Student: The target is a DUF2249 domain-containing protein from Holophagaceae, possibly just one domain of it: MTLPPWFDPAQVILSVDVTAMLAKGVHPLQAVRDTLDACAPGSIVELRSTFEPAPLLEVFRGLGMEVWCEGGPGAFHTCIRKSG

The starting binder is a nanobody, with both chains numbered sequentially: QVQLQESGGGLVQPGGSLRLSCAASGLIGSIVAWSWYRQAPGKERELVATTNVRLGKTQYADSVKGRFTISRDNAKNTVSLQMNSLKPEDTAVYYCNLIDLEDNVVYTYWGQGTQVTVSS

Modelled complex:
Amino acid sequence: MTLPPWFDPAQVILSVDVTAMLAKGVHPLQAVRDTLDACAPGSIVELRSTFEPAPLLEVFRGLGMEVWCEGGPGAFHTCIRKSG
Amino acid sequence: QVQLQESGGGLVQPGGSLRLSCAASGLIGSIVAWSWYRQAPGKERELVATTNVRLGKTQYADSVKGRFTISRDNAKNTVSLQMNSLKPEDTAVYYCNLIDLEDNVVYTYWGQGTQVTVSS
């Protein structure tokens, strides 16, 4: 798996697993949005999931954030960078 | 589970100062960020200040920049908001917010709020 060209590991604020969040009753979209709302521009959130989280990707792209997702069935990796 | 308790609110004259505190108790993981939000009557809740524990970065709303200072004490699991040069426009209920990471799951916790009133 590659990484987005804007990826900076020093700016990663959060790395989470969608399956683990769902198992605990945590809504992945809302939780990631709450985190990005509470961070500086340039901050990065990573997600791992077994499926492409298309609704989540659409929401953050619509908010003007930089969204990157790669993978295949069983192993998707998403990176979101707060704009601004 | 984490519980947040705010304190330090009250009534103050314009130009005065207050210091809000928020203490976290319970089963805390790796704290991601502390924030203070406020909500004035008839308005939406707005971000006032946030401090990102993992990256060491702090942000303020433009309306409070230079007047408010967020700080944290990791040993006591507390966050504070020093509010100087208070204006009537700062009147609101102030809420503490904690974002906590536990085993690849992120949780958001809110306090119940503390009233700040700046009366002319």

Tutor: The structures and outcomes we discuss all come from prediction, so real binding may differ.

Student: What does N104G do? The binder's Asn104, in CDR3, makes a backbone-to-backbone hydrogen bond with the target's Asp17.

Tutor: It brings a predicted loss against the starting design, which stays the reference. Glycine keeps that bond, since it needs no side chain. Its extra flexibility may make the loop costlier to hold in place.

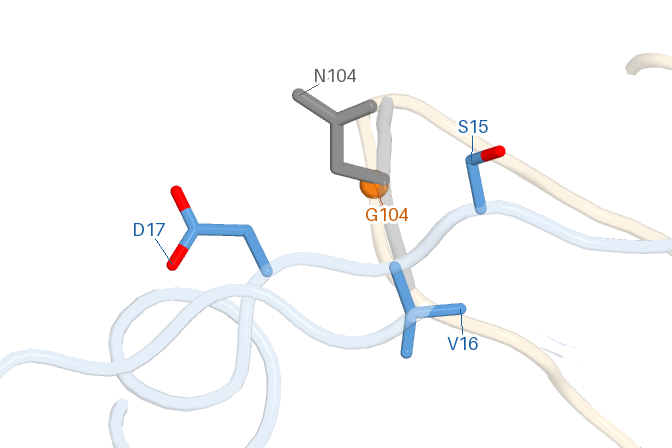
N104G beside target Ser15, Val16 and Asp17, with the old side chain gray, the new one orange and target residues blue. In every panel, a dashed line is a polar contact in that particular model; the discussion ignores those that don't recur across predictions.

Student: And T50I? Thr50, in CDR2, rests against the target's Ala38 and hydrogen bonds to its backbone.

Tutor: The predicted loss is large. Isoleucine touches target Ala38 and Cys39 but cannot form the hydrogen bond, and the binder's Thr108 also loses its bond to target Asp34. Threonine's hydroxyl probably satisfies a backbone group that a nonpolar side chain only covers.

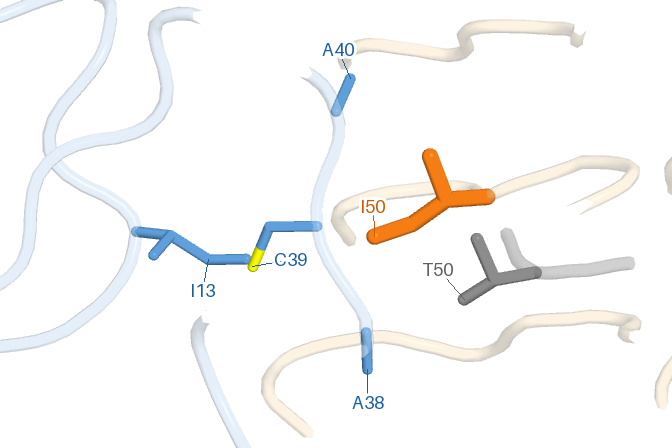
T50I with target Ile13, Ala38, Cys39 and Ala40.

Student: Suppose N104G comes with E102D. Glu102, also in CDR3, has no steady contact with the target.

Tutor: That variant is a predicted loss too. Asp102 finds no lasting partner, and Gly104 keeps the backbone bond to target Asp17. The glycine could account for the result, and shortening the acidic side chain offers no rescue.

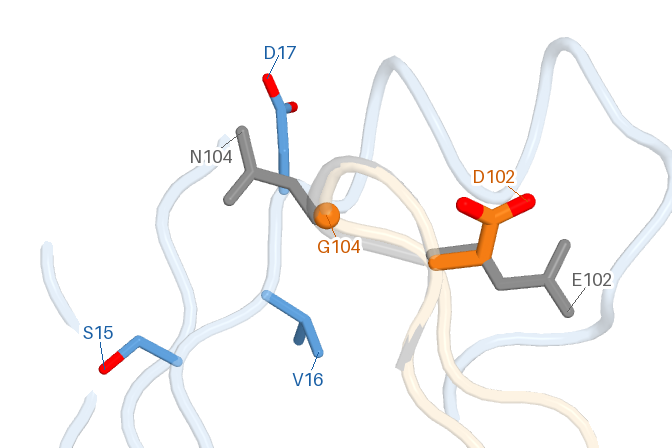
N104G and E102D, with target Ser15, Val16 and Asp17.

Student: How about I99Y with V106L? In CDR3, Ile99 lies against the target's Thr35, and Val106 nestles among its Leu14, Val16 and Ala31.

Tutor: Together they give a large predicted loss, with no reliable placement of the binder on the target. Both edits enlarge side chains that already touch the target, so crowding is plausible, but neither can be blamed separately.

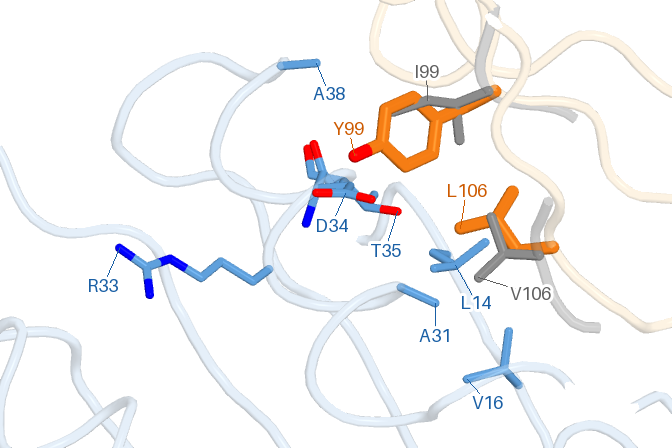
V106L and I99Y laid onto the reference's pose, near target Leu14, Val16, Ala31, Asp34 and Thr35.

Student: What happens with T108G? Thr108, in CDR3, hydrogen bonds to the target's Asp34.

Tutor: Again the predicted loss is large, and the binding arrangement becomes uncertain. Glycine removes the hydroxyl that suits a carboxylate and also loosens the backbone. Either could matter.

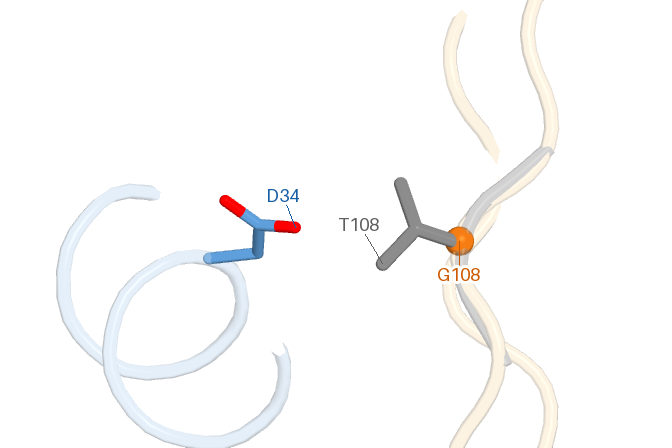
T108G laid onto the reference's pose, beside target Asp34.

Student: What about V106L with T108Y, changing both the valine in that nonpolar patch and the threonine bonded to target Asp34?

Tutor: The pair produces a large predicted loss and no trustworthy pose. Tyrosine has a hydroxyl, but holds it much farther out, perhaps too far for Asp34. With the leucine also present, that remains a guess.

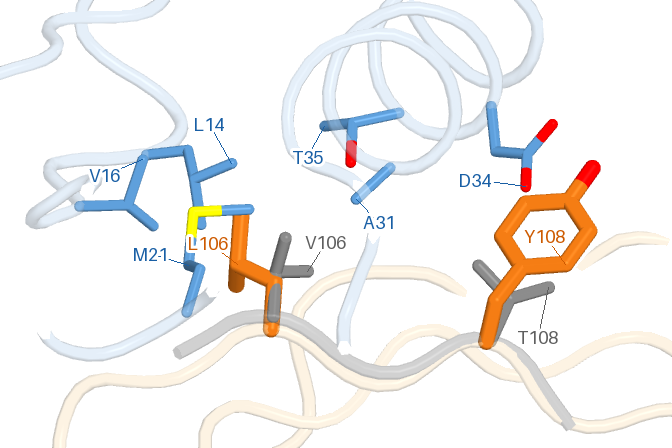
V106L and T108Y laid onto the reference's pose, near target Leu14, Val16, Ala31 and Asp34.

Student: And V105I? Val105, in CDR3, touches the target's Ala20, Met21, Lys24 and Val26.

Tutor: It comes out as a predicted loss. Isoleucine meets the same residues, and the binder's Val106 now reaches target Met21, so the contacts don't explain the decline. Valine may already fill the available space.

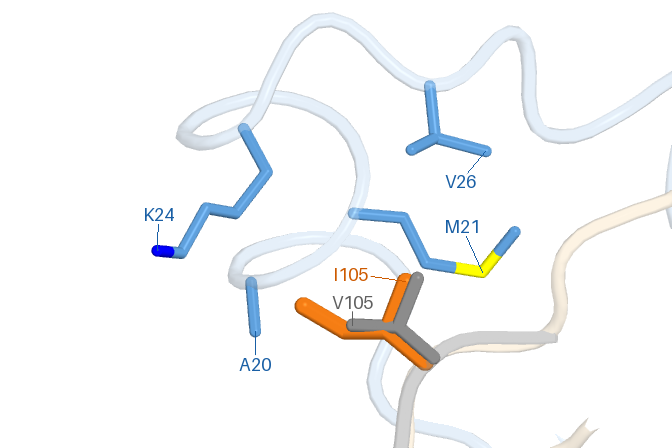
V105I among target Ala20, Met21, Lys24 and Val26.

Student: How does L55F fare? Leu55, in CDR2, leans on the target's Gln11 and Ile13.

Tutor: A predicted loss follows. Phenylalanine keeps Ile13 and trades Gln11 for Val12. Across the interface, the binder's Val106 picks up target Met21, but Val105 leaves target Lys24 and Thr108 loses its bond to target Asp34. The ring may nudge the whole binder into a poorer fit.

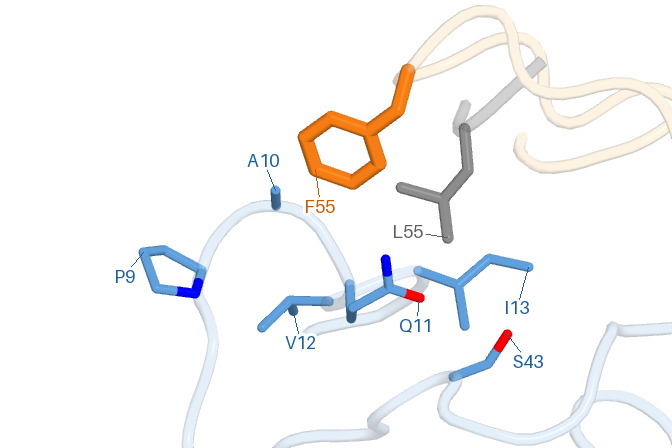
L55F near target Gln11, Val12 and Ile13.

Student: What does N52I do? Asn52, in CDR2, sits against the target's Ile13 without hydrogen bonding to the target.

Tutor: It yields a predicted gain, and this variant becomes the reference. Isoleucine settles against target Cys39 and Ala40, and the binder's Asn104 adds contact with target Val16. A hydrocarbon side chain probably suits this nonpolar spot better than an amide. The bond from Thr108 to target Asp34 disappears, so that bond is apparently not indispensable.

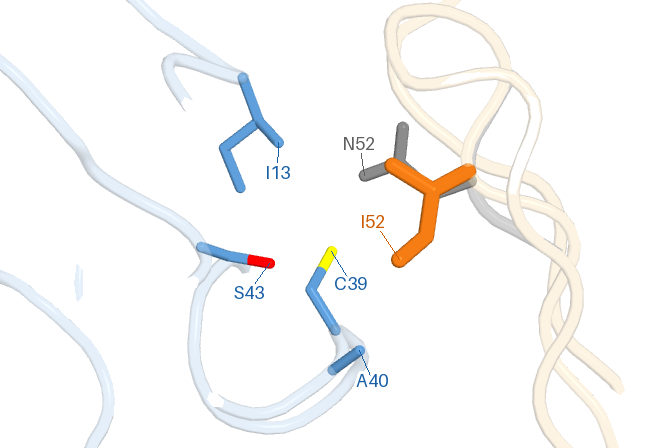
N52I with target Ile13, Cys39 and Ala40.

Student: With Ile52 in place, what about V106L alone? The valine still touches target Leu14, Val16 and Ala31.

Tutor: That is a large predicted loss, with no dependable pose. In this reference, leucine is enough to do the damage. It is longer and branches farther from the backbone, which likely makes it harder to seat in this patch.

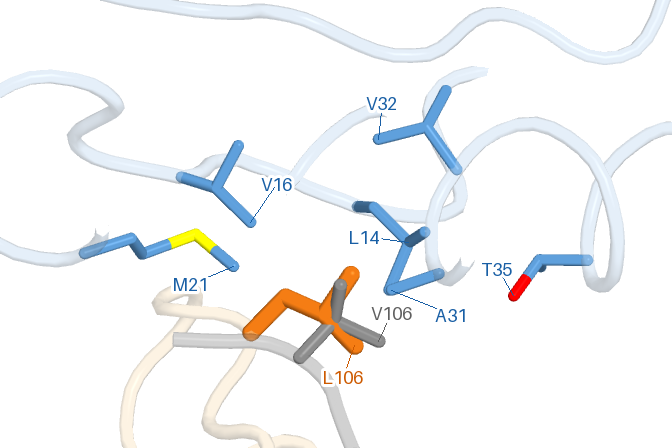
V106L near target Leu14, Val16, Met21 and Ala31.

Student: And S35L with L101S? The binder's Ser35, in CDR1, only grazes target Ala38, while Leu101, in CDR3, rests on target Leu14.

Tutor: The result is a large predicted loss. Leu35 makes fuller contact with Ala38, but Ser101 hardly reaches Leu14. The binder's Val106 gains target Met21, while its Ile52, Arg54 and Val105 stop resting on target Ala40, Ile13 and Lys24, respectively. Giving up the leucine pairing may hurt, as may added bulk at position 35; this variant cannot separate them.

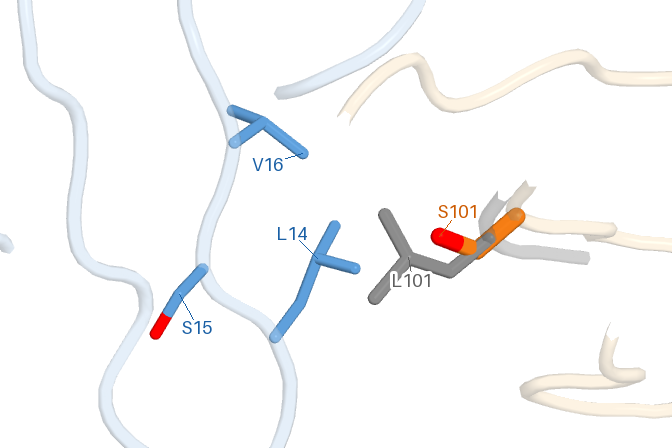
L101S beside target Leu14, Ser15 and Val16.

Student: What about L55E, at the CDR2 leucine that starts out against target Gln11 and Ile13?

Tutor: The predictions show a large loss. Glutamate touches only Ile13, placing a charge beside a nonpolar side chain with no compensating bond to the target. Taken with the phenylalanine result, this suggests the position prefers a medium-sized aliphatic residue.

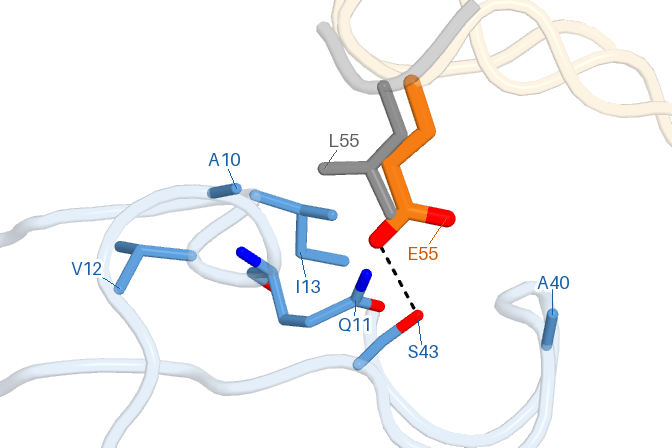
L55E near target Gln11, Val12 and Ile13.

Student: How about W34M? The binder's Trp34, in CDR1, makes no lasting contact with the target.

Tutor: The prediction is essentially unchanged, so the reference keeps tryptophan. Methionine also stays clear of the target, although the binder's Gln59 gains a hydrogen bond to the backbone of target Ala40. Position 34 seems to contribute little directly.

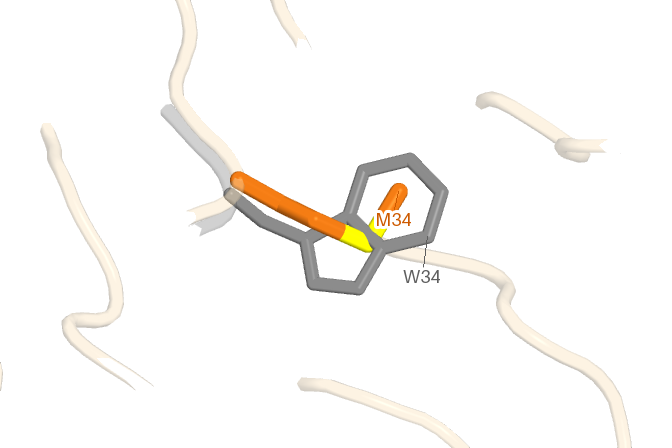
W34M, with no target residue close enough to be drawn.

Student: And R54N with D103F? Arg54, in CDR2, lies against target Ile13 and hydrogen bonds to its backbone. Asp103, in CDR3, just brushes target Ala20.

Tutor: They amount to a predicted loss. Asn54 preserves both interactions with Ile13, Phe103 finds no steady contact, and the binder's Asn104 adds contact with target Asp17. Leaving an aromatic ring without a partner could be costly, but the contacts don't settle which edit is responsible.

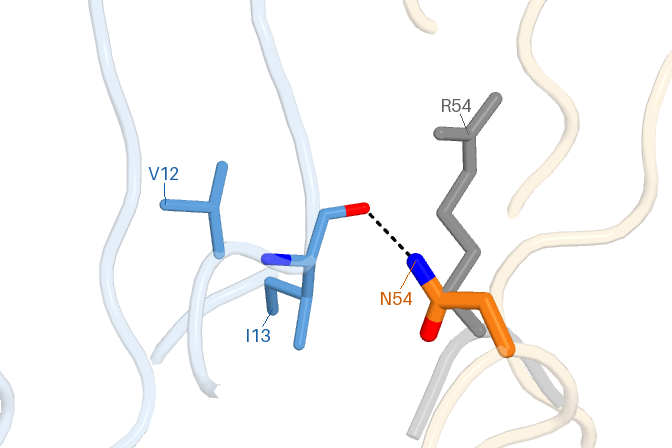
R54N beside target Val12 and Ile13.

Student: What do A33I and T108S do together? Ala33, in CDR1, scarcely reaches target Cys39, and Thr108 now only skims target Asp34.

Tutor: They deliver a predicted gain, and both join Ile52 in the new reference. Ile33 lies against target Ala38 and Cys39, while Ser108 fits against target Asp34 and hydrogen bonds to it. The binder's Trp110 also bonds to Asp34, its Ile99 touches that residue, and its Val106 reaches target Met21. In exchange, Arg54, Leu55 and Asn104 stop resting on target Ile13, Gln11 and Val16, respectively. Isoleucine may fill a gap while serine lets the binder approach Asp34 more closely, but neither edit can take the credit alone.

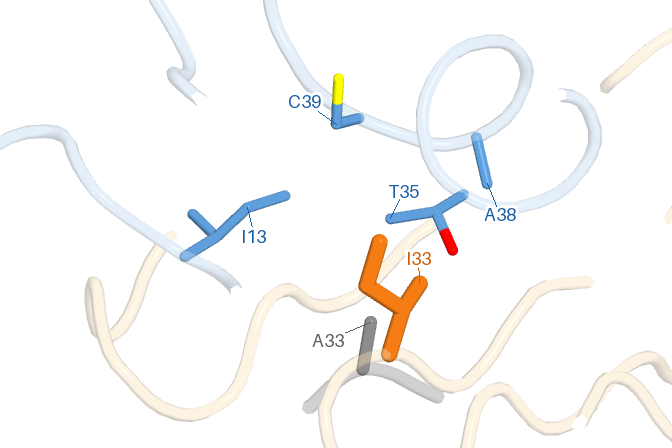
A33I with target Ile13, Thr35, Ala38 and Cys39.

Student: How do N104G and V106L fare on this reference? Asn104 retains its backbone bond to target Asp17, and Val106 touches target Leu14, Val16, Met21 and Ala31.

Tutor: It is a predicted loss, though this time the binder has a defined pose. Gly104 keeps the bond, and Leu106 adds target Val32 to the valine's contacts. The binder's own Val32 meets target Leu14 and Arg54 regains target Ile13, but Ile52 leaves target Ala40 and Leu101 leaves Leu14. Leucine can evidently be accommodated in this setting, perhaps by displacing its neighbors, though the glycine could also explain the loss.

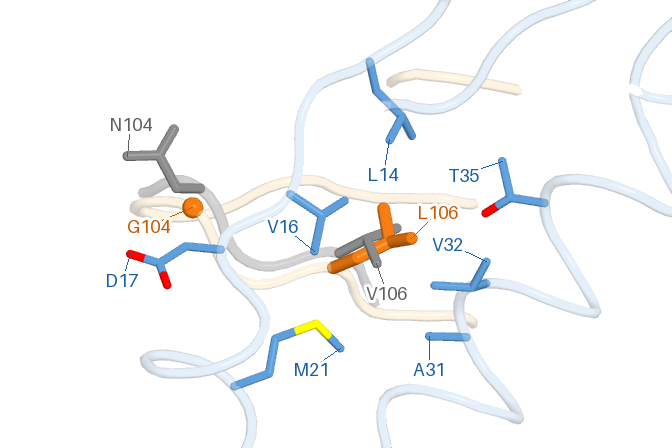
V106L and N104G, with target Leu14, Val16, Asp17, Met21, Ala31 and Val32.

Student: And I33R with N104D? Ile33 rests on target Ala38 and Cys39, and Asn104 has that backbone bond to target Asp17.

Tutor: This pair registers a predicted loss. Arg33 hydrogen bonds to the backbone of target Asp34, Thr35 and Ala38, touching the latter two but leaving Cys39. Asp104 keeps the backbone bond and forms a salt bridge with target Arg48. The binder's Tyr37 also bonds to target Asp37, and Arg54 and Leu55 regain target Ile13 and Gln11. These additions may not repay the cost of stripping water from charged groups, or of placing an acid near Asp17. Which edit matters more is unresolved.

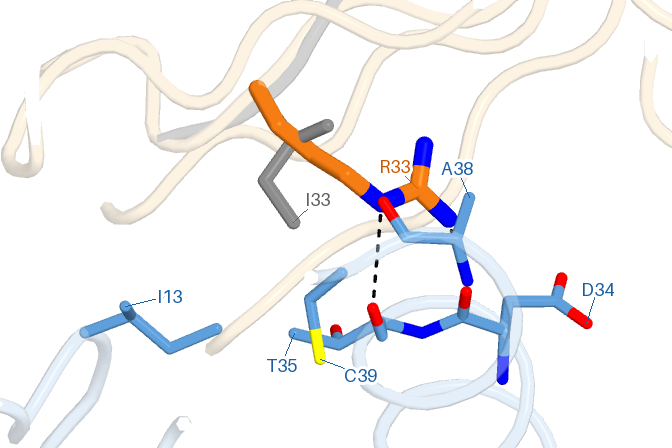
I33R with target Ile13, Asp34, Thr35, Ala38 and Cys39.

Student: Which design is best overall?

Tutor: The one carrying A33I, N52I and T108S, a large predicted gain over the start, with a confidently modelled interface. Its sequence is: QVQLQESGGGLVQPGGSLRLSCAASGLIGSIVIWSWYRQAPGKERELVATTIVRLGKTQYADSVKGRFTISRDNAKNTVSLQMNSLKPEDTAVYYCNLIDLEDNVVYSYWGQGTQVTVSS

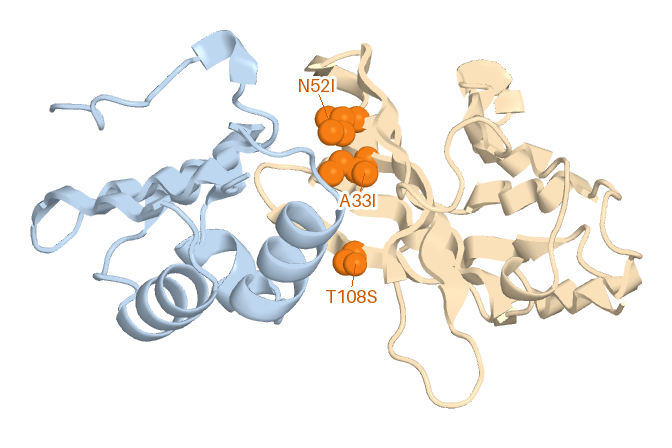
The whole final complex, with the target pale blue, the binder pale orange and the side chains that differ from the start as orange spheres.

Student: So what does this target want from a binder?

Tutor: The predictions favor aliphatic side chains of the right size over two patches. Around target Ile13, Ala38, Cys39 and Ala40, that means Ile52 and Leu55, probably helped by Ile33. Across target Leu14, Val16, Ala20, Met21, Val26 and Ala31, it means valines at 105 and 106, with Leu101 and Tyr107 alongside. Ile99 covers target Asp34 and Thr35.

They also favor a few well-placed polar groups: Thr50 bonded to the backbone of target Ala38, a small hydroxyl-bearing residue at 108 joining Trp110 at target Asp34, and Asn104 pairing its backbone with that of target Asp17.

They argue against glycine at 104 or 108, larger residues at 105 or 106, a ring or an acid at 55, and giving up the hydroxyl at 50. Extra hydrogen bonds or a salt bridge are no guarantee of better predicted binding.